# Tuning a minibinder against a DUF4274 protein

The target is a DUF4274 domain-containing protein from an uncultured Cohaesibacter species, and the sequence used here may be a single domain of it. Its binding site is formed by helices and loops that mix acidic side chains with tryptophans and other nonpolar residues.

Target sequence: MPNIEQDIISWLKEQRTEVWHAIGDNWNWDYGVDPLIWLVQQPECDAGTARSVFWTCYLGDPTVADFSPESRAQVEEWCLEEQKLFALIGRNAFNGLYKTNRFKCMVDDTAFSTGPRVARELELQREQGYIDWSLSESLLVSGNQKLSDDIFEEEELLGIEIAEEGGFEGQSLD

Starting binder, 63 residues: MTRKEIKKAAKEAKKKYVVKKDEEGLEEVANKVVDELEEELAKYSERKRRKIKLKLMIFLLQP

The predicted pose of the binder on its target:
Amino acid sequence: MPNIEQDIISWLKEQRTEVWHAIGDNWNWDYGVDPLIWLVQQPECDAGTARSVFWTCYLGDPTVADFSPESRAQVEEWCLEEQKLFALIGRNAFNGLYKTNRFKCMVDDTAFSTGPRVARELELQREQGYIDWSLSESLLVSGNQKLSDDIFEEEELLGIEIAEEGGFEGQSLD
Amino acid sequence: MTRKEIKKAAKEAKKKYVVKKDEEGLEEVANKVVDELEEELAKYSERKRRKIKLKLMIFLLQP
């Protein structure tokens, strides 16, 4: 059976970083997280794209930011998967992987109102030894560039083509 | 639901409800929209429904 996530990764490798951002900012999480994991590990990944994925994990389920043993024992398996991605981005940004911060994100206004509290909560957990990173400013500061609507239209066309190849479980990319 | 459909639902909700632009107000209206769309959303996983609600909140904030 074709691996839709690997097919998406192969496609992403041929795309400009504006497309990476559109995919990350509009990802359909029912398809899994492997393409996002690949994406946020790339040195060319914009901080805005990583920021979008990071806060989408958190705003979808705030327990992803709770790394205590007590919380980990009680979360559903898909929440643990998103926590892994959240922490990967947090660590990569802390270690300076993302060299540019060009893009505005759909989540920025909500993320930035929440960000200072989450930064304090994560710092407390770092002091407890639960994590080895702090919330980077690149995940708290917006870029200047808003993507044009035609980039999102390409993402919609990709969703149709991927579904016709039997890759998507009958859901659109959004 | 596509991005465009979610955006349309948020625009219709802004005509129908008073939307306070704090987190509580956005979530209140997003919950009402999710309830109104129950039949459409029933086919989706909990994970997908949470992401749709998040997008509704974001679009409710935008002009």

The binder meets this site mainly through its third helix. Binder R47, R50 and K51 form salt bridges with target E81, D61 and E82, while binder L54, I58 and F59 rest against a patch made of target T56, L59, M106 and V107. From the first helix, binder R3 reaches target N26 and F152.

All structures here are predictions, and every effect on binding is computed from them rather than measured. Each mutant is built on the current lead, the best design so far, and compared with it. Swaps always refer to binder residues.

## R47→K + K55→R

Computed binding goes down. In the starting design, R47 lies against target W29 and W78, hydrogen-bonds to the W29 backbone and forms salt bridges with E81 and E82. K55 rests on target M106.

Both swaps keep the positive charge, yet the mutant cannot be placed on the target with confidence. Lysine lacks arginine's flat guanidinium group, which can lie against aromatic rings while donating several hydrogen bonds. That may matter at 47, though the swap at 55 could also be responsible.

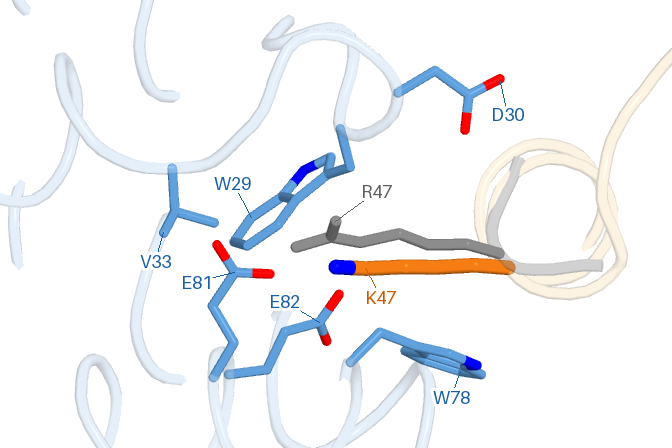
R47→K overlaid on the earlier pose near target W29, W78, E81 and E82, with the old side chain gray, the new one orange and target residues blue. Only one of the repeated predictions is pictured each time, with dashes for its possible hydrogen bonds; a bond that most other predictions lack is treated as absent in the text.

## R3→G + K48→L + K55→A + L61→F

This mutant is predicted to bind much more weakly. R3 had hydrogen-bonded to target N26 and leaned on F152, K48 had lain against target N28 and D30, and K55 against M106. L61 only grazed target T110.

No reliable pose emerges. Removing three positive charges opposite an acidic protein is a plausible cause, and glycine may also loosen the first helix, but the individual effects cannot be separated.

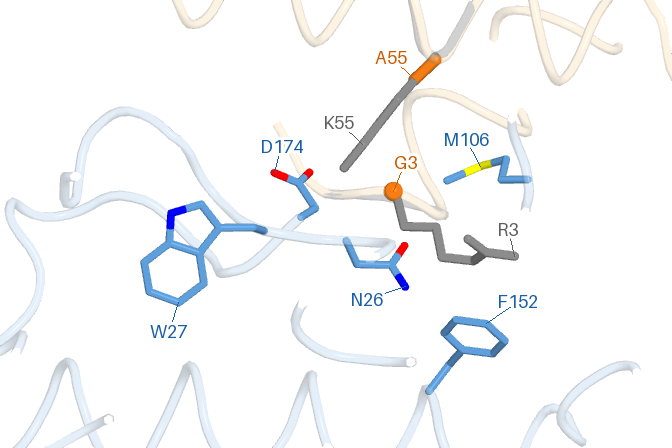
R3→G and K55→A overlaid on the earlier pose near target N26, M106 and F152.

## R47→A + L54→M

The pair is inferior by the score. Alanine can neither reach target E81 and E82 nor cover the tryptophans as R47 does. Methionine keeps position 54 nonpolar, but is more flexible than the leucine that fits against target T56 and L59. The binding mode becomes uncertain, so these explanations rest on chemistry alone.

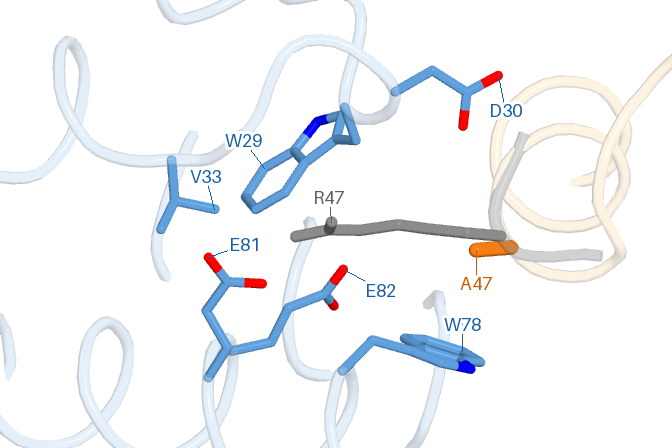
R47→A overlaid on the earlier pose near target W29, W78, E81 and E82.

## R47→H + L54→F

Predicted binding is reduced. Histidine offers a ring to the target's tryptophans, but it is shorter than arginine and mostly neutral, making it an unlikely partner for both glutamates. Phenylalanine adds bulk where L54 meets target T56 and L59. With no dependable model of the complex, either swap could be the cause.

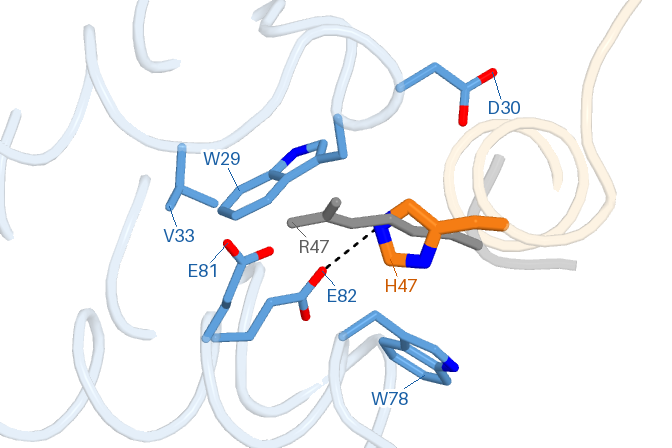
R47→H shown with target W29, W78, E81 and E82.

## R47→V + K55→R

Computed binding goes down sharply, and the pose is unresolved. The earlier K55→R mutant had lysine at 47 and lost less ground, so the two differ only at that position. The comparison suggests that a long, positive side chain suits target E81 and E82 better than a short, neutral one. Valine's branching also makes it a poorer helix former.

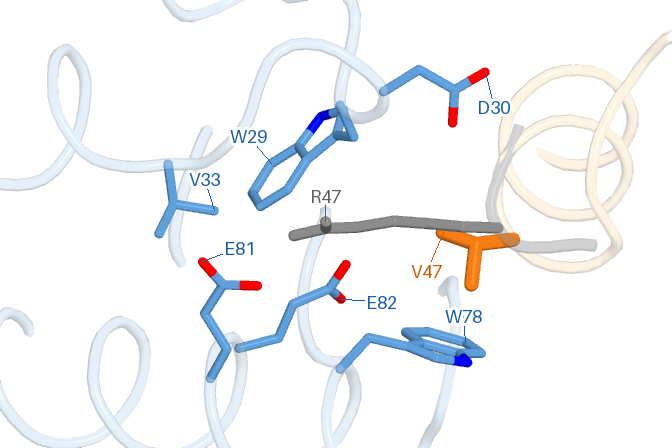
R47→V overlaid on the earlier pose near target W29, W78, E81 and E82.

## Y44→K + R47→K

A much weaker binder is expected from this combination. Y44 sits in the loop before the third helix and has no lasting contact with the target, whereas R47 engages both tryptophans and both glutamates. The mutant finds no convincing pose despite its extra positive charge. Both R47→K mutants fare poorly, which hints that charge alone is not enough at 47.

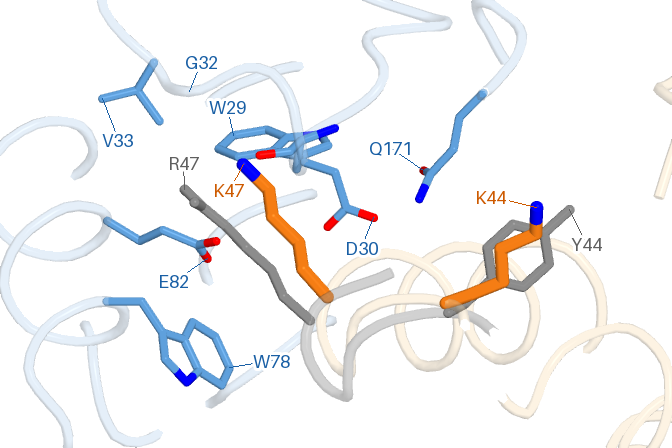
Y44→K and R47→K overlaid on the earlier pose near target W29, D30, W78 and E82.

## R47→I + R50→E

Predicted binding is greatly reduced. Isoleucine cannot form R47's salt bridges, and glutamate puts a negative charge where R50 paired with target D61 and lay on W78. The model gives no trustworthy placement, but lost attraction and added repulsion are a reasonable explanation. The starting design remains the current lead.

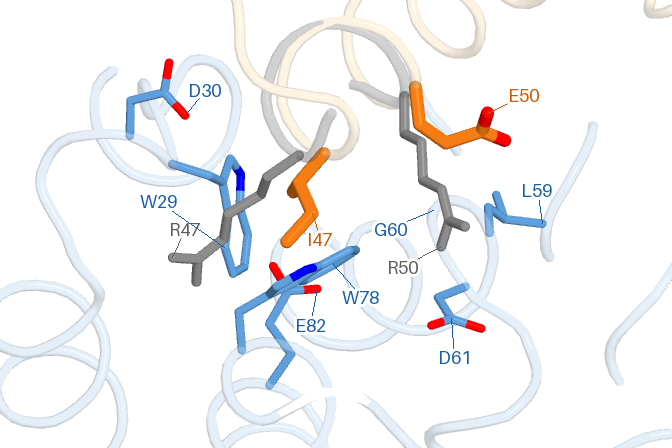
R47→I and R50→E overlaid on the earlier pose near target W29, D61, W78 and E82.

## Y44→P + K48→A

This mutant is predicted to bind far more tightly and becomes the current lead. K48 had rested on target N28 and D30, while the small alanine settles against W29 and D30. Proline at 44 just brushes D30. Elsewhere, binder R50 gains contact with target G60, and R47 gives up its hydrogen bond to the W29 backbone.

Alanine favors helices and may let this one sit more snugly, while proline may stiffen the preceding loop. The modest contact changes do not fully explain so large a gain, and neither swap can claim it alone.

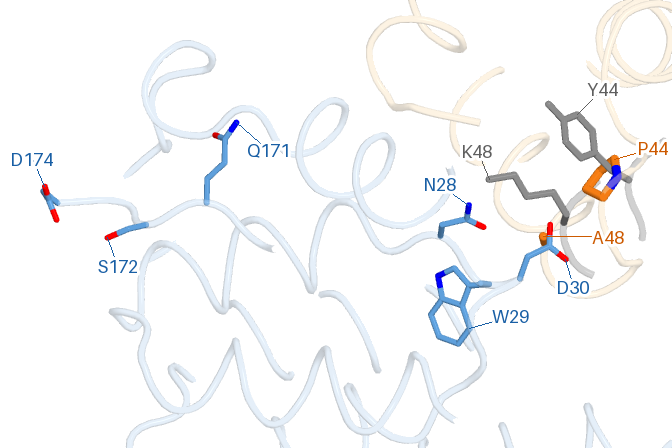
Y44→P and K48→A shown with target N28, W29 and D30.

## V18→P + P44→Y + K53→F + F59→N

Predicted binding is essentially unchanged, so the current lead stays. Positions 18 and 53 make no steady target contact before or after. The restored Y44 skims target N28 and D30, and N59 keeps only a trace of phenylalanine's contact with M106.

Binder K55 gains a hydrogen bond to the backbone of target D25. Against that, binder E46 comes near the like-charged target E76, and binder R3, A48 and R50 lose their packing on target M106, W29 and G60, respectively. Gains and losses may cancel. In this setting, neither P44 nor F59 looks indispensable.

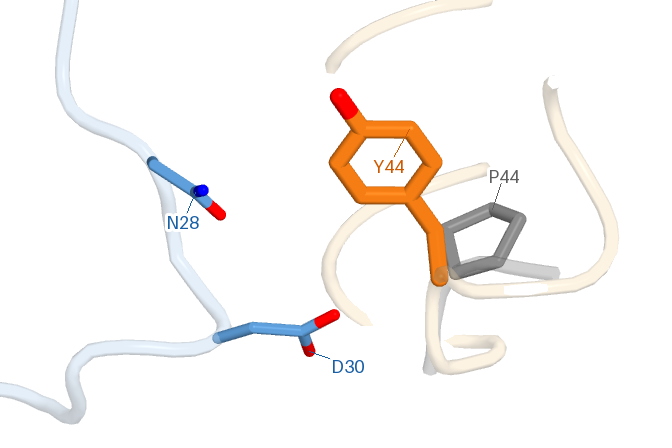
P44→Y shown with target N28 and D30.

## R50→K + I58→V

The mutant is expected to be a weaker binder. In the current lead, R50 hydrogen-bonds to the backbone of target G60. Lysine still lies against G60 and W78 but does not make that bond. Valine, one carbon smaller than isoleucine, keeps target M106 and loses V107, which binder L54 now touches.

Each conservative swap thus gives up a specific interaction, suggesting that reach and shape matter at these positions.

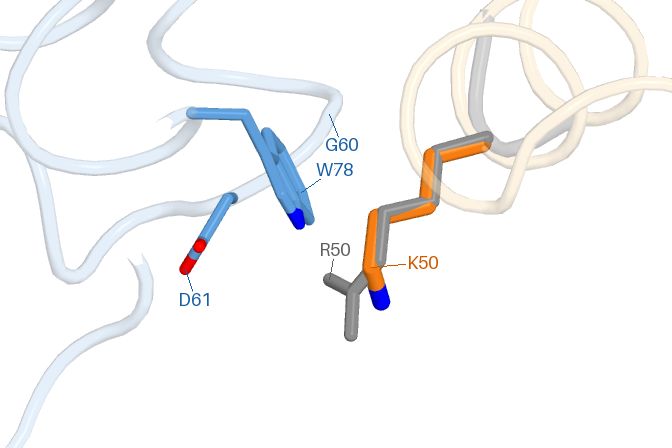
R50→K shown with target G60, D61 and W78.

## N31→D + E38→K + P44→Y + A48→Y

Computed binding goes up, and all four swaps pass into the current lead. Tyrosine at 48 spans target N28, W29 and D30, where alanine reached only W29 and D30. Y44 grazes D30 much as proline did, and binder K55 hydrogen-bonds to the backbone of target D25. Positions 31 and 38, in the second helix, make no steady contact with the target.

The broader cover from the Y48 ring is an appealing explanation, but it is never tested alone. The K55 bond also appeared in a mutant with A48, so it does not require that ring.

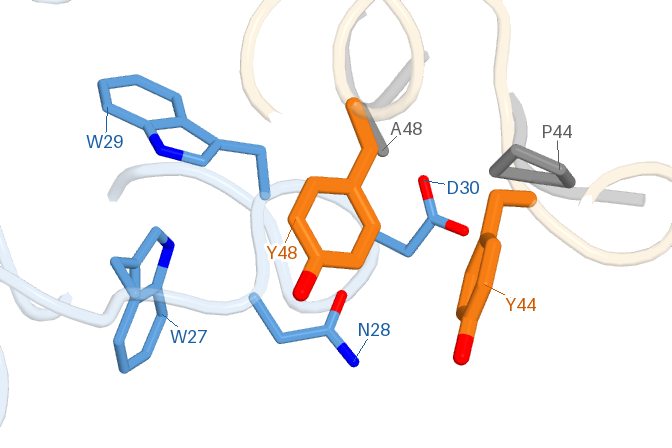
P44→Y and A48→Y shown with target N28, W29 and D30.

## E46→N + R50→Q

These swaps are far inferior by the score. E46 only brushed target W78, whereas R50 lay against it and bonded to the G60 backbone. Neither replacement holds a steady contact, and the binder shifts on the target. Glutamine is shorter than arginine and uncharged, so the loss of an anchor at 50 is the likelier cause.

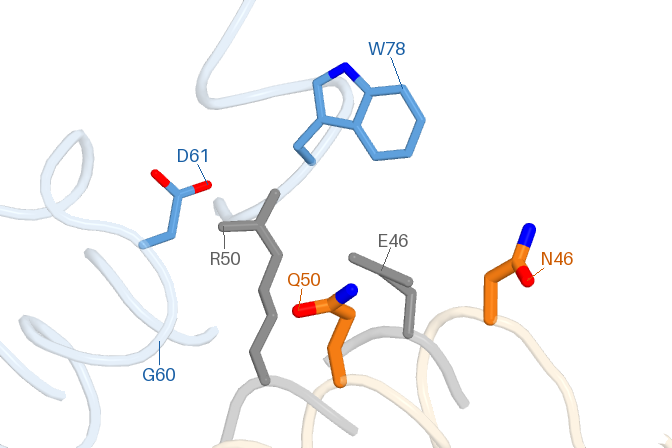
E46→N and R50→Q shown with target G60, D61 and W78.

## Y44→D + S45→W + R47→S + I58→K

Predicted binding is heavily reduced, and no credible pose remains. S45 had hydrogen-bonded to target D30 through both backbone and side chain. Tryptophan removes its hydroxyl, while D44 brings a negative charge near the same aspartate. Serine is too short to replace R47, and K58 puts a charge against nonpolar target M106 and V107. Any of these could contribute.

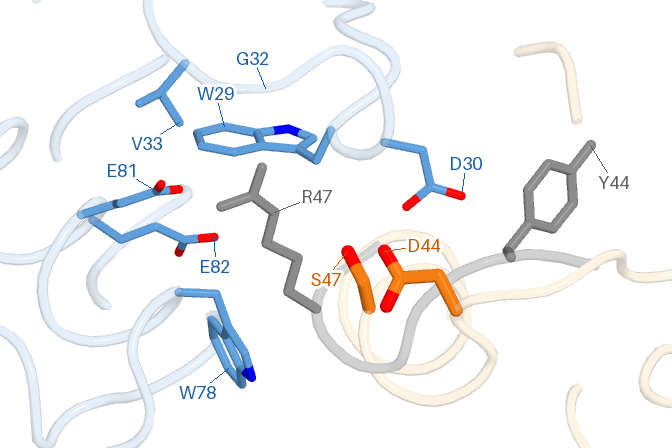
Y44→D and R47→S overlaid on the earlier pose near target W29, D30, W78, E81 and E82.

## R3→Y + Y48→D + L54→F + I58→V

The mutant is predicted to bind much more weakly. In the current lead, R3 forms a salt bridge with target D25 and rests on N26, M106 and F152. Tyrosine cannot supply that charge. Aspartate at 48 trades the ring for a likely repulsion with target D30, and the swaps at 54 and 58 reshape the nonpolar face. The pose is too uncertain to show which matters most.

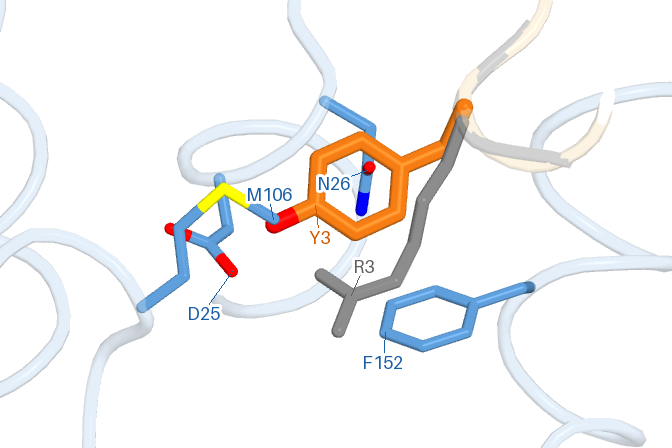
R3→Y overlaid on the earlier pose near target D25, N26, M106 and F152.

## E46→G + R50→Q + I58→V + F59→H

Computed binding goes down steeply, with no well-defined complex. Glutamine again replaces the arginine that holds target G60 and W78. Valine and histidine offer less nonpolar surface to target M106 and V107, and glycine may fray the start of the third helix. The result agrees with the earlier R50→Q and I58→V mutants without isolating either swap.

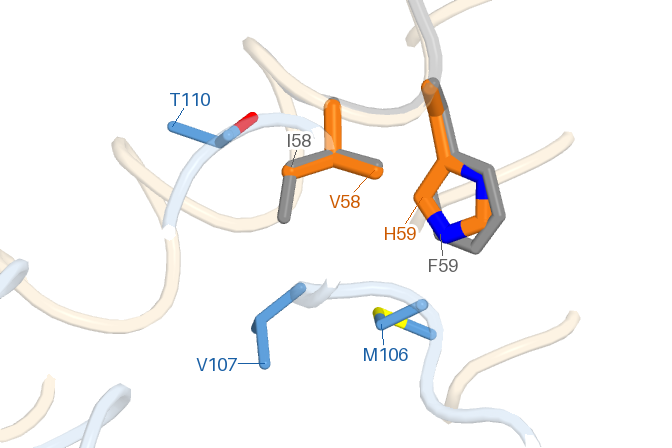
I58→V and F59→H overlaid on the earlier pose near target M106, V107 and T110.

## Y44→E + L54→Q

This pair is expected to make a far weaker binder. Glutamate places a negative charge where Y44 skimmed target D30, and glutamine puts a polar amide where L54 fitted against target T56 and L59. Repulsion and poorer nonpolar packing are both plausible, though the model offers no firm pose to confirm them.

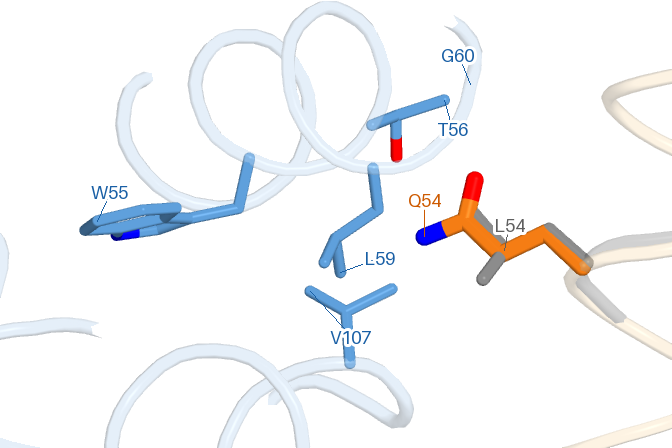
L54→Q overlaid on the earlier pose near target T56, L59 and V107.

## The final design

The best design overall is the N31→D + E38→K + P44→Y + A48→Y mutant. Position 44 has returned to tyrosine, so its net differences from the start are N31→D + E38→K + K48→Y. It is predicted to bind far more tightly than the starting design, and its interface is modelled with confidence.

Final sequence: MTRKEIKKAAKEAKKKYVVKKDEEGLEEVADKVVDELKEELAKYSERYRRKIKLKLMIFLLQP

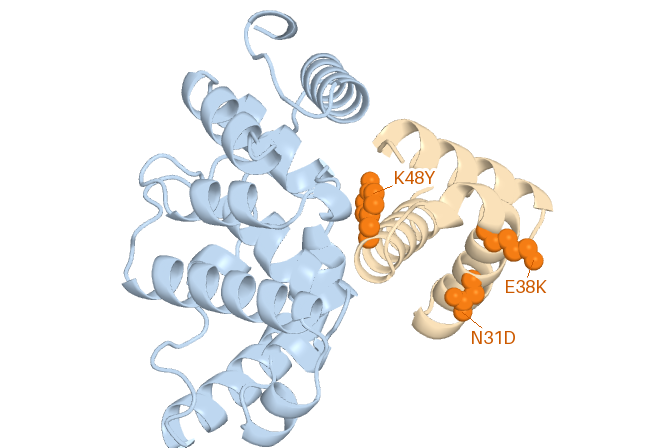
The final complex, with the target pale blue, the binder pale orange and side chains that differ from the start as orange spheres.

## What this target wants

The predictions favor arginine at binder positions 47 and 50. R47 joins target W29 and W78 to E81 and E82, supported by binder K51, while R50 holds W78 and the G60 backbone. Every mutant that replaces either arginine fares worse, even with lysine, although each also carries other swaps.

Around target N28, W29 and D30, the favored designs keep hydrogen-bonding serine at 45 and have alanine or tyrosine at 48, with tyrosine in the best. Position 44 accepts tyrosine or proline. Farther along the helix, the models favor nonpolar L54 against target T56 and L59, and I58 against M106 and V107. F59 adds cover on M106 but seems more replaceable.

At the edge of the final interface, binder R3 and K55 engage target D25, and binder K4 pairs with target E153. The predictions argue against acidic residues near target D30 or D61, shorter side chains in place of the two central arginines, and polar or resized residues at 54 and 58.